The target is the flagellar protein FlgN from Bdellovibrionales.

Target sequence: MTRIVQLLQQKNHYLEKFFSLNESELLGFKQGRFDSLEYFYQTREKILEQLRYIDGQLAKTQEDLPIEERPHRDIREEVMNHLAMKDQYVREILNQDLQILACIEEAKSAIIRELQEVRRSKRAVSGYKSKPMNHRLNEEA

Starting nanobody, numbered sequentially rather than by an antibody scheme: QVQLQESGGGLVQAGGSLRLSCAVSGITVKSNILYWYRQAPGKQRELVAIIRTSGRTFYADSAKGRFTISRDNTKNTVYLQMDNLKPEDTAVYYCNALVESKTYWGQGTQVTVSS

Co-folded model of the target and the binder:
């Protein structure tokens, strides 16, 4: 097994760990639970450190090869399969990150709506009413 | 300790089918990427198939449409179903995993396809 193939297997191993972490934590995020968020980011950073190290080793291995030297067809096909798997992980992880951000934005929006409802309830109890908001929105926008 | 043990190899006529098994211990097939490789006499070992933890699969061009990698998480076993076998499929077939920085190989199982 060539050095490049070994490094790509290692990269895909850590991309799998990254994907699995996102998948397991995203279930909680979709239910509005964020109590493990610190653990989530700490663990992601550890995995990212391993991926950065492997990428450095891949870059060094490619720089050390003579430019006219071509791998045999079998090695090229194997490398392409590992790269295709890597590309699939990257696409899936990017999609997970979009879902995680959407969950966080939903939680923020829910808190903002609750604060606005408290303000409306406080106004109704006090009997205080503000001016119609449509004019103010037009001026400020 | 991680151990991989292949079985199911044998002699088969061209056009026939064979199913290989890889019994896994020390890790779970549910949580690890598993690979099938093969090595014909006098040739370099070549990738055959990959199964991700999600169940998604990748195949070498020589295997596409004829071979199917699968797994049974309850038996902790990976399979390679080989259909429409050809004499050029004759090789020792190896189960493989990489965990952290260590590569693990089974002992191999011989597949021989007669014309």
């Amino acid at each position: 097994m060539t050095r490049i193939v070994q490094l790509l297997q290692q990269k895909n191993h850590y991309l799998e760990k990254f994907f699995s972490l996102n998948e397991s934590e995203l279930l909680g995020f979709k239910q509005g639970r964020f109590d493990s968020l610190e653990y989530f980011y700490q663990t992601r950073e550890k995995i990212l450190e391993q991926l950065r190290y492997i990428d450095g080793q891949l870059a060094k291995t490619q720089e050390d090869l003579p430019i006219e030297e071509r791998p045999h067809r079998d090695i090229r096909e194997e490398v392409m399969n590992h790269l295709a798997m890597k590309d699939q992980y990257v696409r899936e992880i990017l999609n997970q990150d979009l879902q995680i951000l959407a969950c966080i934005e939903e939680a923020k929006s829910a808190i903002i709506r609750e604060l606005q409802e408290v303000r409306r309830s406080k106004r109704a109890v006090s009997g205080y009413k503000s001016k119609p908001m449509n004019h103010r929105l037009n001026e400020e926008a | 300790q991680v151990q991989l043990q292949e079985s199911g190899g044998g002699l088969v006529q061209a056009g026939g089918s064979l199913r290989l098994s890889c019994a896994v211990s020390g890790i779970t097939v549910k949580s690890n990427i598993l690979y099938w490789y093969r090595q014909a006499p006098g040739k370099q070992r070549e990738l055959v198939a990959i199964i991700r933890t999600s169940g998604r699969t990748f195949y070498a061009d020589s295997a596409k449409g004829r071979f199917t990698i699968s797994r049974d998480n309850t038996k902790n076993t990976v399979y390679l179903q080989m259909d429409n076998l050809k004499p050029e499929d004759t090789a020792v077939y190896y189960c493989n995993a990489l965990v952290e920085s260590k590569t693990y190989w089974g002992q191999g199982t011989q597949v021989t396809v007669s014309s």

All structures here are modelled, and every statement about binding is a prediction drawn from them, not a measurement.

## Ile33Leu and Glu100Trp

The first mutant makes two changes to the starting nanobody, the current lead. Ile33Leu alters a CDR1 residue lying against the target's Asn12, Met85 and Tyr89, and Glu100Trp alters a CDR3 residue with a backbone hydrogen bond to target His13.

The predicted effect is strongly negative. Leu33 meets the target at His13 and Glu16 instead, while Trp100 loses the hydrogen bond and only grazes His13. The bulky indole or the differently branched leucine may displace the loops, but their effects cannot be separated here.

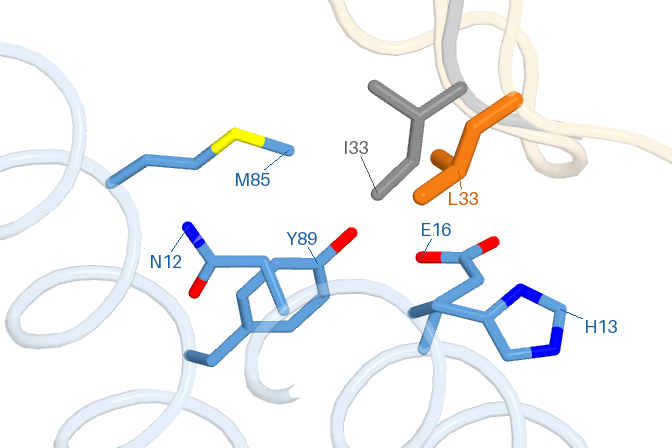
Ile33Leu, with the old side chain in gray, the new one in orange, and target Asn12, His13, Glu16, Met85 and Tyr89 in blue. Each close-up shows one of several predicted models, with close polar atoms joined by dashes; the discussion ignores those that don't recur across predictions.

## Ile50Leu and Arg52Lys

Ile50Leu and Arg52Lys change CDR2 residues that both rest on the target's Met85. Arg52 also touches target Tyr89, hydrogen-bonds to Gln88 and forms a salt bridge with Glu92.

The pair has a large negative predicted effect, and the mutant cannot be placed reliably on FlgN. Lysine keeps the charge but lacks the flat guanidinium group that may let arginine pack and hydrogen-bond at once. Leucine could also contribute.

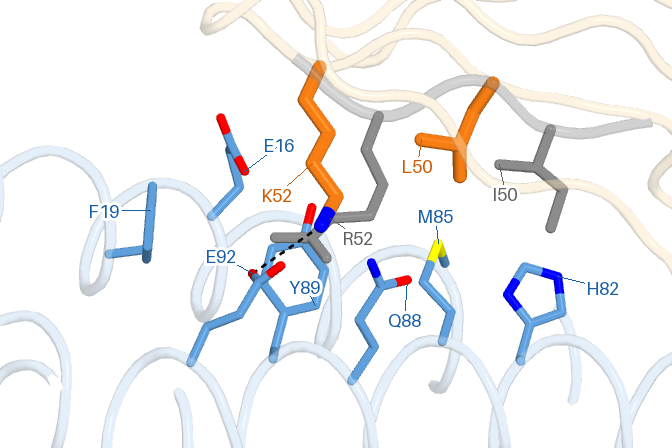
Ile50Leu and Arg52Lys, shown with target residues including Met85, Gln88, Tyr89 and Glu92.

## Tyr35Thr and Ser101Gly

Tyr35Thr removes a CDR1 ring that contacts the target's Gln9, His82 and Met85. Ser101Gly trims a CDR3 residue that only brushes target Gln10.

The effect is predicted to be strongly negative. Thr35 makes no lasting contact, the nanobody shifts, and its Ile33 leaves target Asn12, Met85 and Tyr89. Threonine is probably too short to fill the ring's place, though glycine may also loosen CDR3.

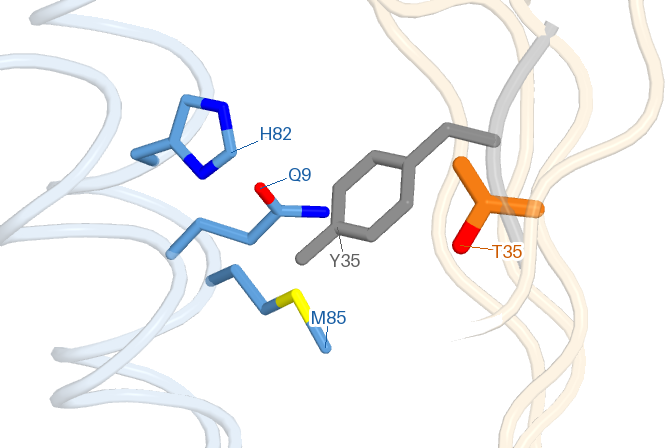
Tyr35Thr beside target Gln9, His82 and Met85.

## Ile33Leu and Leu98Val

This mutant combines Ile33Leu, at the contact with target Asn12, Met85 and Tyr89, with Leu98Val in CDR3. Leu98 lies against the target's Gln9, Gln10 and His13.

The predicted effect is about neutral, and the current lead stays. Leu33 keeps target Asn12 and Met85 but loses Tyr89, while Val98 keeps Gln9 and Gln10 and makes a backbone hydrogen bond to His13. The nanobody also gains a contact with target Tyr14 and loses some at Glu77 and Gln88, so gains and losses may cancel.

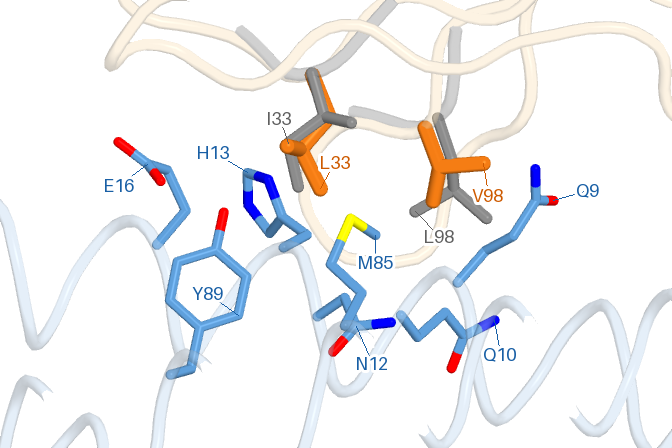
Ile33Leu and Leu98Val, with target residues including Gln9, Gln10, Asn12, His13, Met85 and Tyr89.

## Ile50Val and Phe58Leu

Ile50Val and Phe58Leu shrink two hydrophobic CDR2 residues. Ile50 touches the target's Met85, and Phe58 covers its Ala84, Met85 and Gln88.

Here the predicted effect is negative. Both new residues still reach target Met85, but Leu58 trades Gln88 for Asn81, and the nanobody's Ile33 loses target Asn12 and Tyr89. The smaller side chains probably cover this helix less fully.

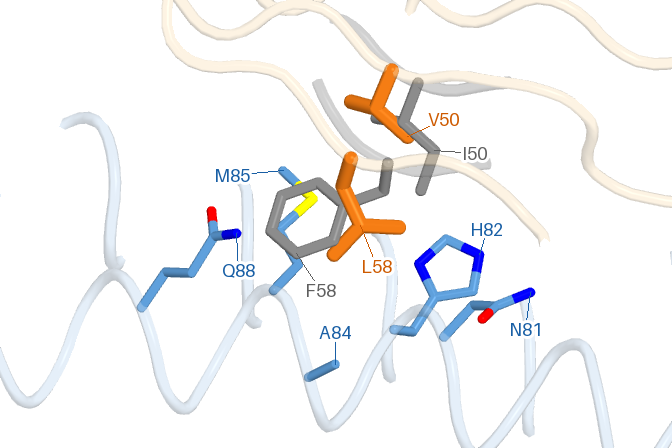
Ile50Val and Phe58Leu near target Asn81, His82, Ala84, Met85 and Gln88.

## Ile50Glu and Arg52Tyr

Ile50Glu puts an acid where isoleucine touches target Met85. Arg52Tyr replaces the arginine that engages the target's Met85, Gln88, Tyr89 and Glu92.

A strongly negative effect is predicted, with no dependable bound arrangement. A carboxylate is likely a poor neighbour for methionine, and tyrosine cannot form the salt bridge to target Glu92. Either could be responsible.

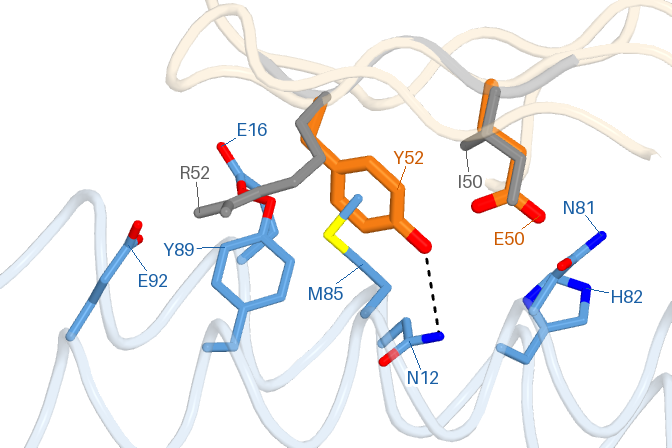
Ile50Glu and Arg52Tyr, with target residues including Met85, Tyr89 and Glu92.

## Ile33Leu and Tyr35Met

Ile33Leu and Tyr35Met both fall in CDR1. The original residues share target Met85, with Ile33 also touching Asn12 and Tyr89, and Tyr35 touching Gln9 and His82.

Their predicted effect is sharply negative, and the modelled complex is uncertain. Since Leu33 is tolerated alongside Val98, suspicion falls more on the flexible methionine that replaces a rigid ring.

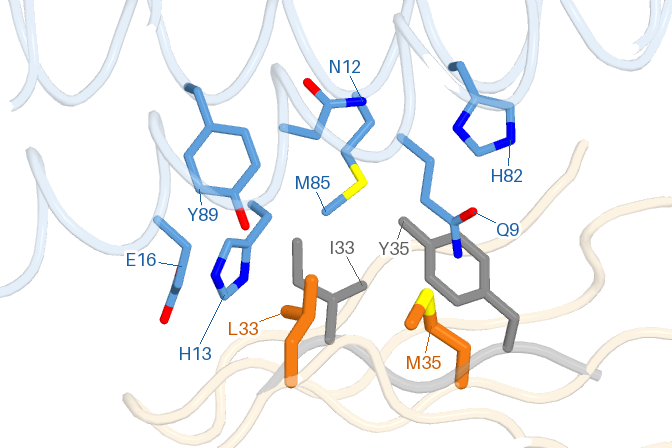
Ile33Leu and Tyr35Met, with target residues including Gln9, Asn12, His82, Met85 and Tyr89.

## Asn96Gly

The single change Asn96Gly removes a CDR3 side chain that hydrogen-bonds to the target's Gln9.

The predicted effect is large and negative, and no trustworthy binding geometry emerges. The amide may help position the nanobody on that glutamine, or glycine may leave the base of CDR3 too flexible.

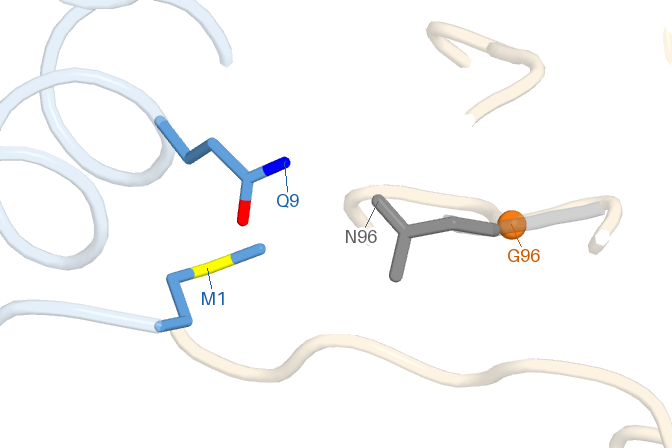
Asn96Gly laid onto the current lead's pose, with target Met1 and Gln9.

## Tyr35Ser

Tyr35Ser keeps a hydroxyl but removes the ring lying against target Gln9, His82 and Met85.

On its own, this change has a strongly negative predicted effect. Ser35 finds no stable partner, and the nanobody's Ile33 loses its usual contacts while its Arg52 gains a salt bridge with target Glu16. The ring appears to seat its neighbours as well as making contacts itself.

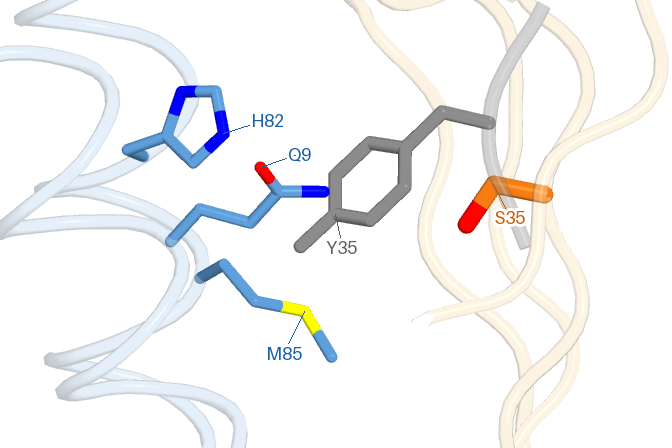
Tyr35Ser with target Gln9, His82 and Met85.

## Ile50Leu and Glu100Ser

Ile50Leu moves a branch in the side chain touching target Met85. Glu100Ser shortens the residue with a backbone hydrogen bond to target His13.

Together they give a strongly negative predicted effect. Leu50 still touches Met85, but Ser100 holds no steady contact, and the nanobody's Ile33 comes away from target Asn12, Met85 and Tyr89. Either change might unsettle the fit.

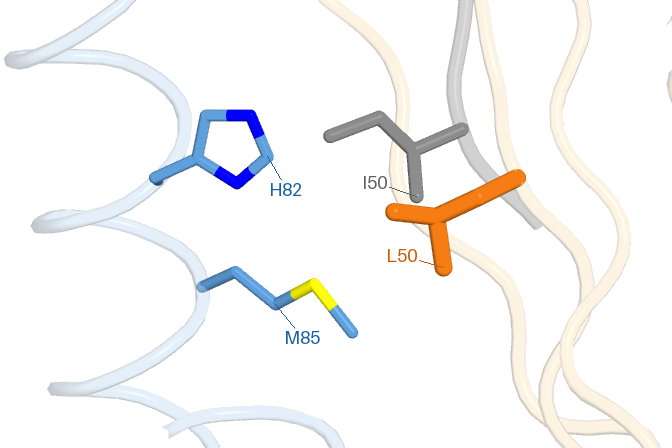
Ile50Leu beside target His82 and Met85.

## Tyr35Leu

Tyr35Leu substitutes an aliphatic side chain for the aromatic one contacting target Gln9, His82 and Met85.

The predicted effect is heavily negative, and the mutant has no reliable placement. Taken with the threonine, methionine and serine mutants, this suggests that neither hydrophobicity nor a hydroxyl is enough without tyrosine's reach and flat shape.

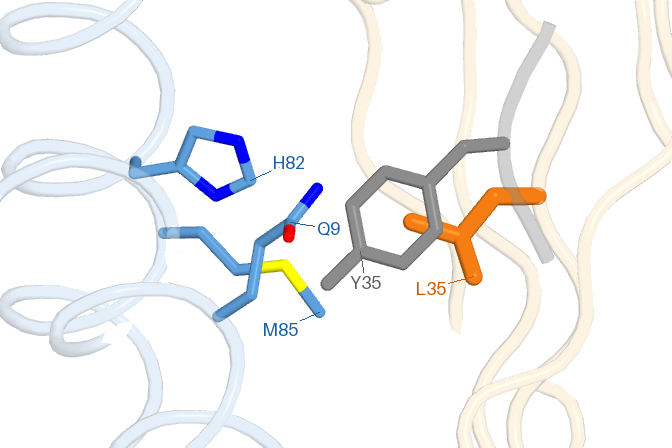
Tyr35Leu near target Gln9, His82 and Met85.

## Thr53Ile and Thr103Ser

Thr53Ile replaces a CDR2 residue that touches and hydrogen-bonds to the target's Glu16. Thr103Ser alters a CDR3 residue that hardly reaches target Gln9.

The prediction is a large negative effect. Ile53 still meets Glu16, but now bonds through the backbone, and Ser103 merely skims target Met1. The nanobody's Ile33 again loses its usual partners. Exchanging a hydroxyl for hydrocarbon beside a carboxylate is the likelier cause, although that change is not tested alone.

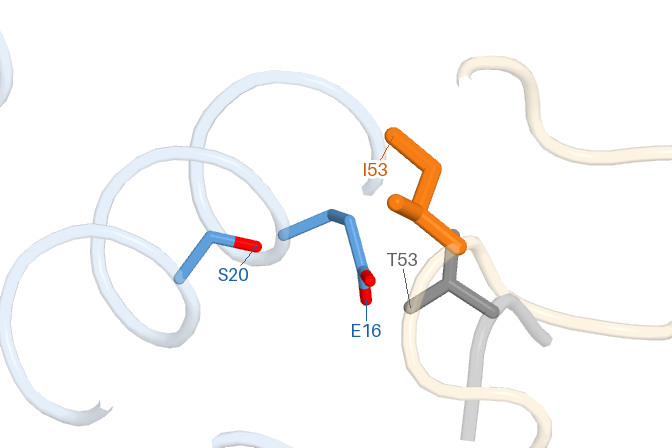
Thr53Ile with target Glu16 and Ser20.

## Arg52Tyr and Leu98Arg

Arg52Tyr removes the arginine contacting target Met85, Gln88, Tyr89 and Glu92. Leu98Arg introduces one where leucine meets target Gln9, Gln10 and His13.

The predicted effect is strongly negative, and the complex is too uncertain for contacts to be assigned. Loss of the salt bridge from position 52 and crowding by a long, charged residue at position 98 are both plausible reasons.

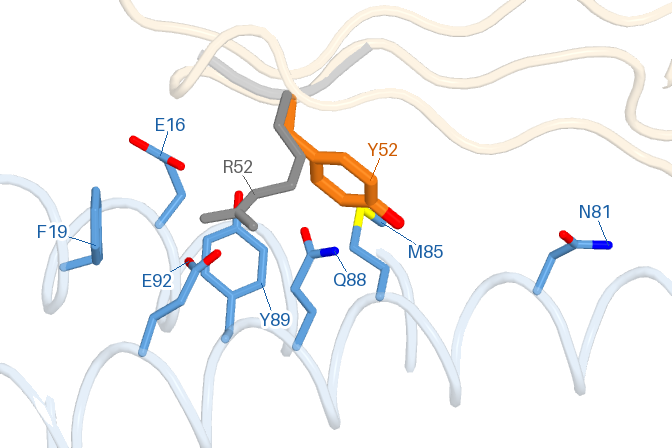
Arg52Tyr laid onto the current lead's pose, with target residues including Met85, Gln88, Tyr89 and Glu92.

## Val99Ile and Ser101Thr

Val99Ile and Ser101Thr each add one carbon to CDR3. Val99 only grazes the target's His13, and Ser101 its Gln10.

The predicted effect is positive, and this mutant becomes the current lead, carrying both changes forward. The new residues touch the same partners just as lightly, so contacts do not explain the gain. Slightly larger, beta-branched side chains might steady the loop.

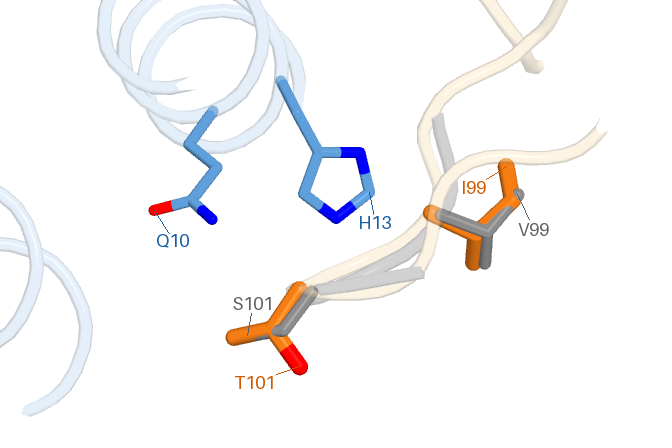
Val99Ile and Ser101Thr near target Gln10 and His13.

## Leu98Val

Leu98Val, now made alone, shortens the residue lying against target Gln9, Gln10 and His13.

The change has a positive predicted effect and joins the current lead. Val98 keeps both glutamine contacts and makes a backbone hydrogen bond to His13. The nanobody's Ile99, Glu100 and Ile33 gain packing against target His13, Tyr14 and Glu16, respectively, suggesting that valine lets the loop settle closer. In the earlier neutral mutant, Ile33Leu may have offset this benefit, or the benefit may depend on Ile99 and Thr101.

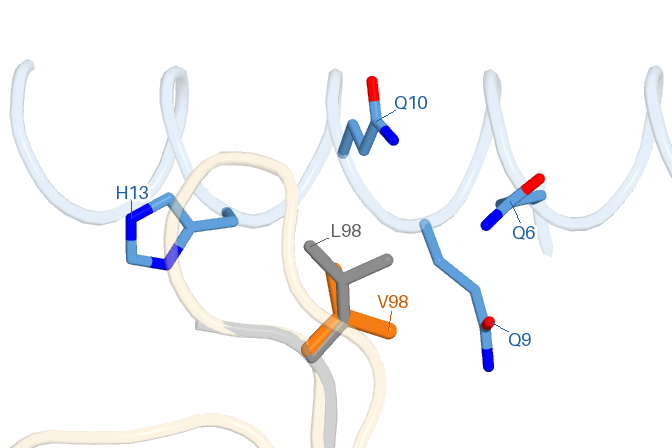
Leu98Val with target Gln6, Gln9, Gln10 and His13.

## Arg56Lys

Arg56Lys exchanges one basic residue for another in CDR2, where Arg56 forms a salt bridge with the target's Glu92.

Essentially no effect is predicted, and the current lead keeps arginine. Lys56 makes the same salt bridge, so charge seems to matter more here than shape.

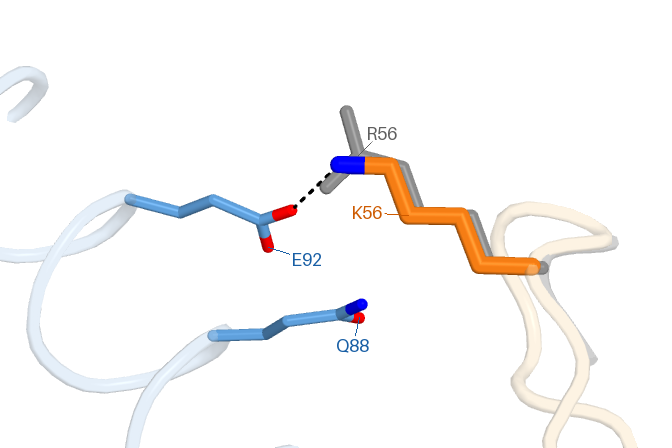
Arg56Lys beside target Gln88 and Glu92.

## Glu100Thr

Glu100Thr removes the charge from a residue that touches target Tyr14 and has a backbone hydrogen bond to target His13.

The predicted effect is roughly neutral, and the change is not kept. Thr100 preserves both interactions, although the nanobody's Ile33 loses target Glu16. The charge appears dispensable. The tryptophan and serine mutants lose the hydrogen bond, so shape may still matter, but each of those carries a second change.

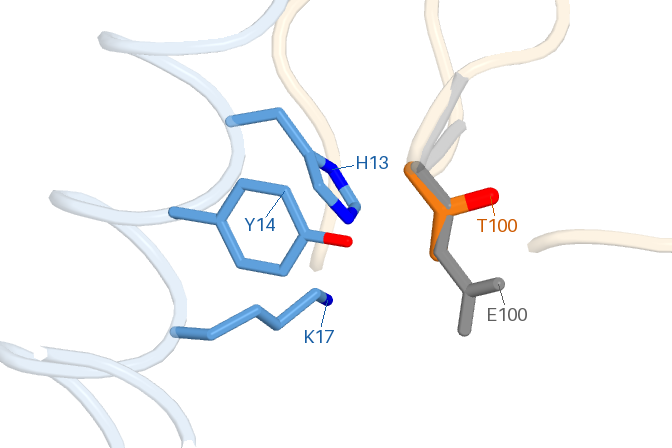
Glu100Thr with target His13, Tyr14 and Lys17.

## What the predictions favor

The best design carries Leu98Val, Val99Ile and Ser101Thr, whose combined predicted effect relative to the starting nanobody is strongly positive.

Final sequence: QVQLQESGGGLVQAGGSLRLSCAVSGITVKSNILYWYRQAPGKQRELVAIIRTSGRTFYADSAKGRFTISRDNTKNTVYLQMDNLKPEDTAVYYCNAVIETKTYWGQGTQVTVSS

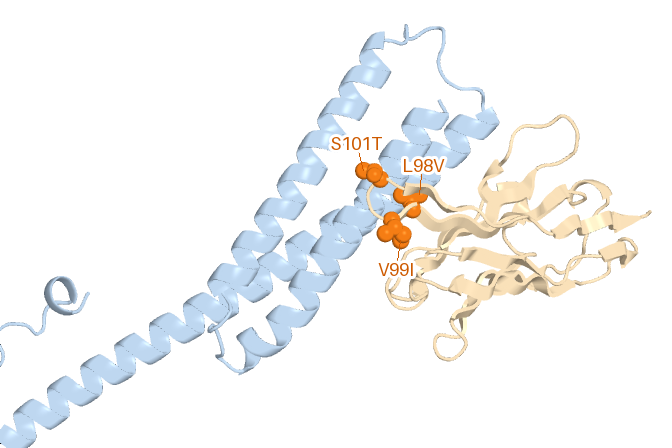
The whole final complex, with the target in pale blue, the nanobody in pale orange and the side chains that differ from the start as orange spheres.

In this confidently modelled interface, the nanobody's Ile33, Tyr35, Ile50, Arg52 and Phe58 surround the target's Met85. The predictions favor keeping this cluster: most clearly tyrosine at 35 and, on the evidence of paired changes, isoleucines at 33 and 50, arginine at 52 and an aromatic ring at 58.

Around the cluster, they favor matched polar groups: Asn96 for target Gln9, probably the Thr53 hydroxyl for target Glu16, and either arginine or lysine at 56 for target Glu92. The nanobody's Tyr37, never varied, hydrogen-bonds to the target's Gln9, Glu78 and His82. In CDR3, they favor compact valine at 98, the Ile99 and Thr101 pair, and glutamate or threonine at 100, with backbone hydrogen bonds to target His13.

The predictions argue against small or aliphatic residues at 35 and glycine at 96 and, less certainly, against charge at 50 or 98. They also caution against valuing a new contact in isolation: every mutant that gains a salt bridge from Arg52 to target Glu16 also pulls Ile33 off target Met85, and is predicted to bind far worse.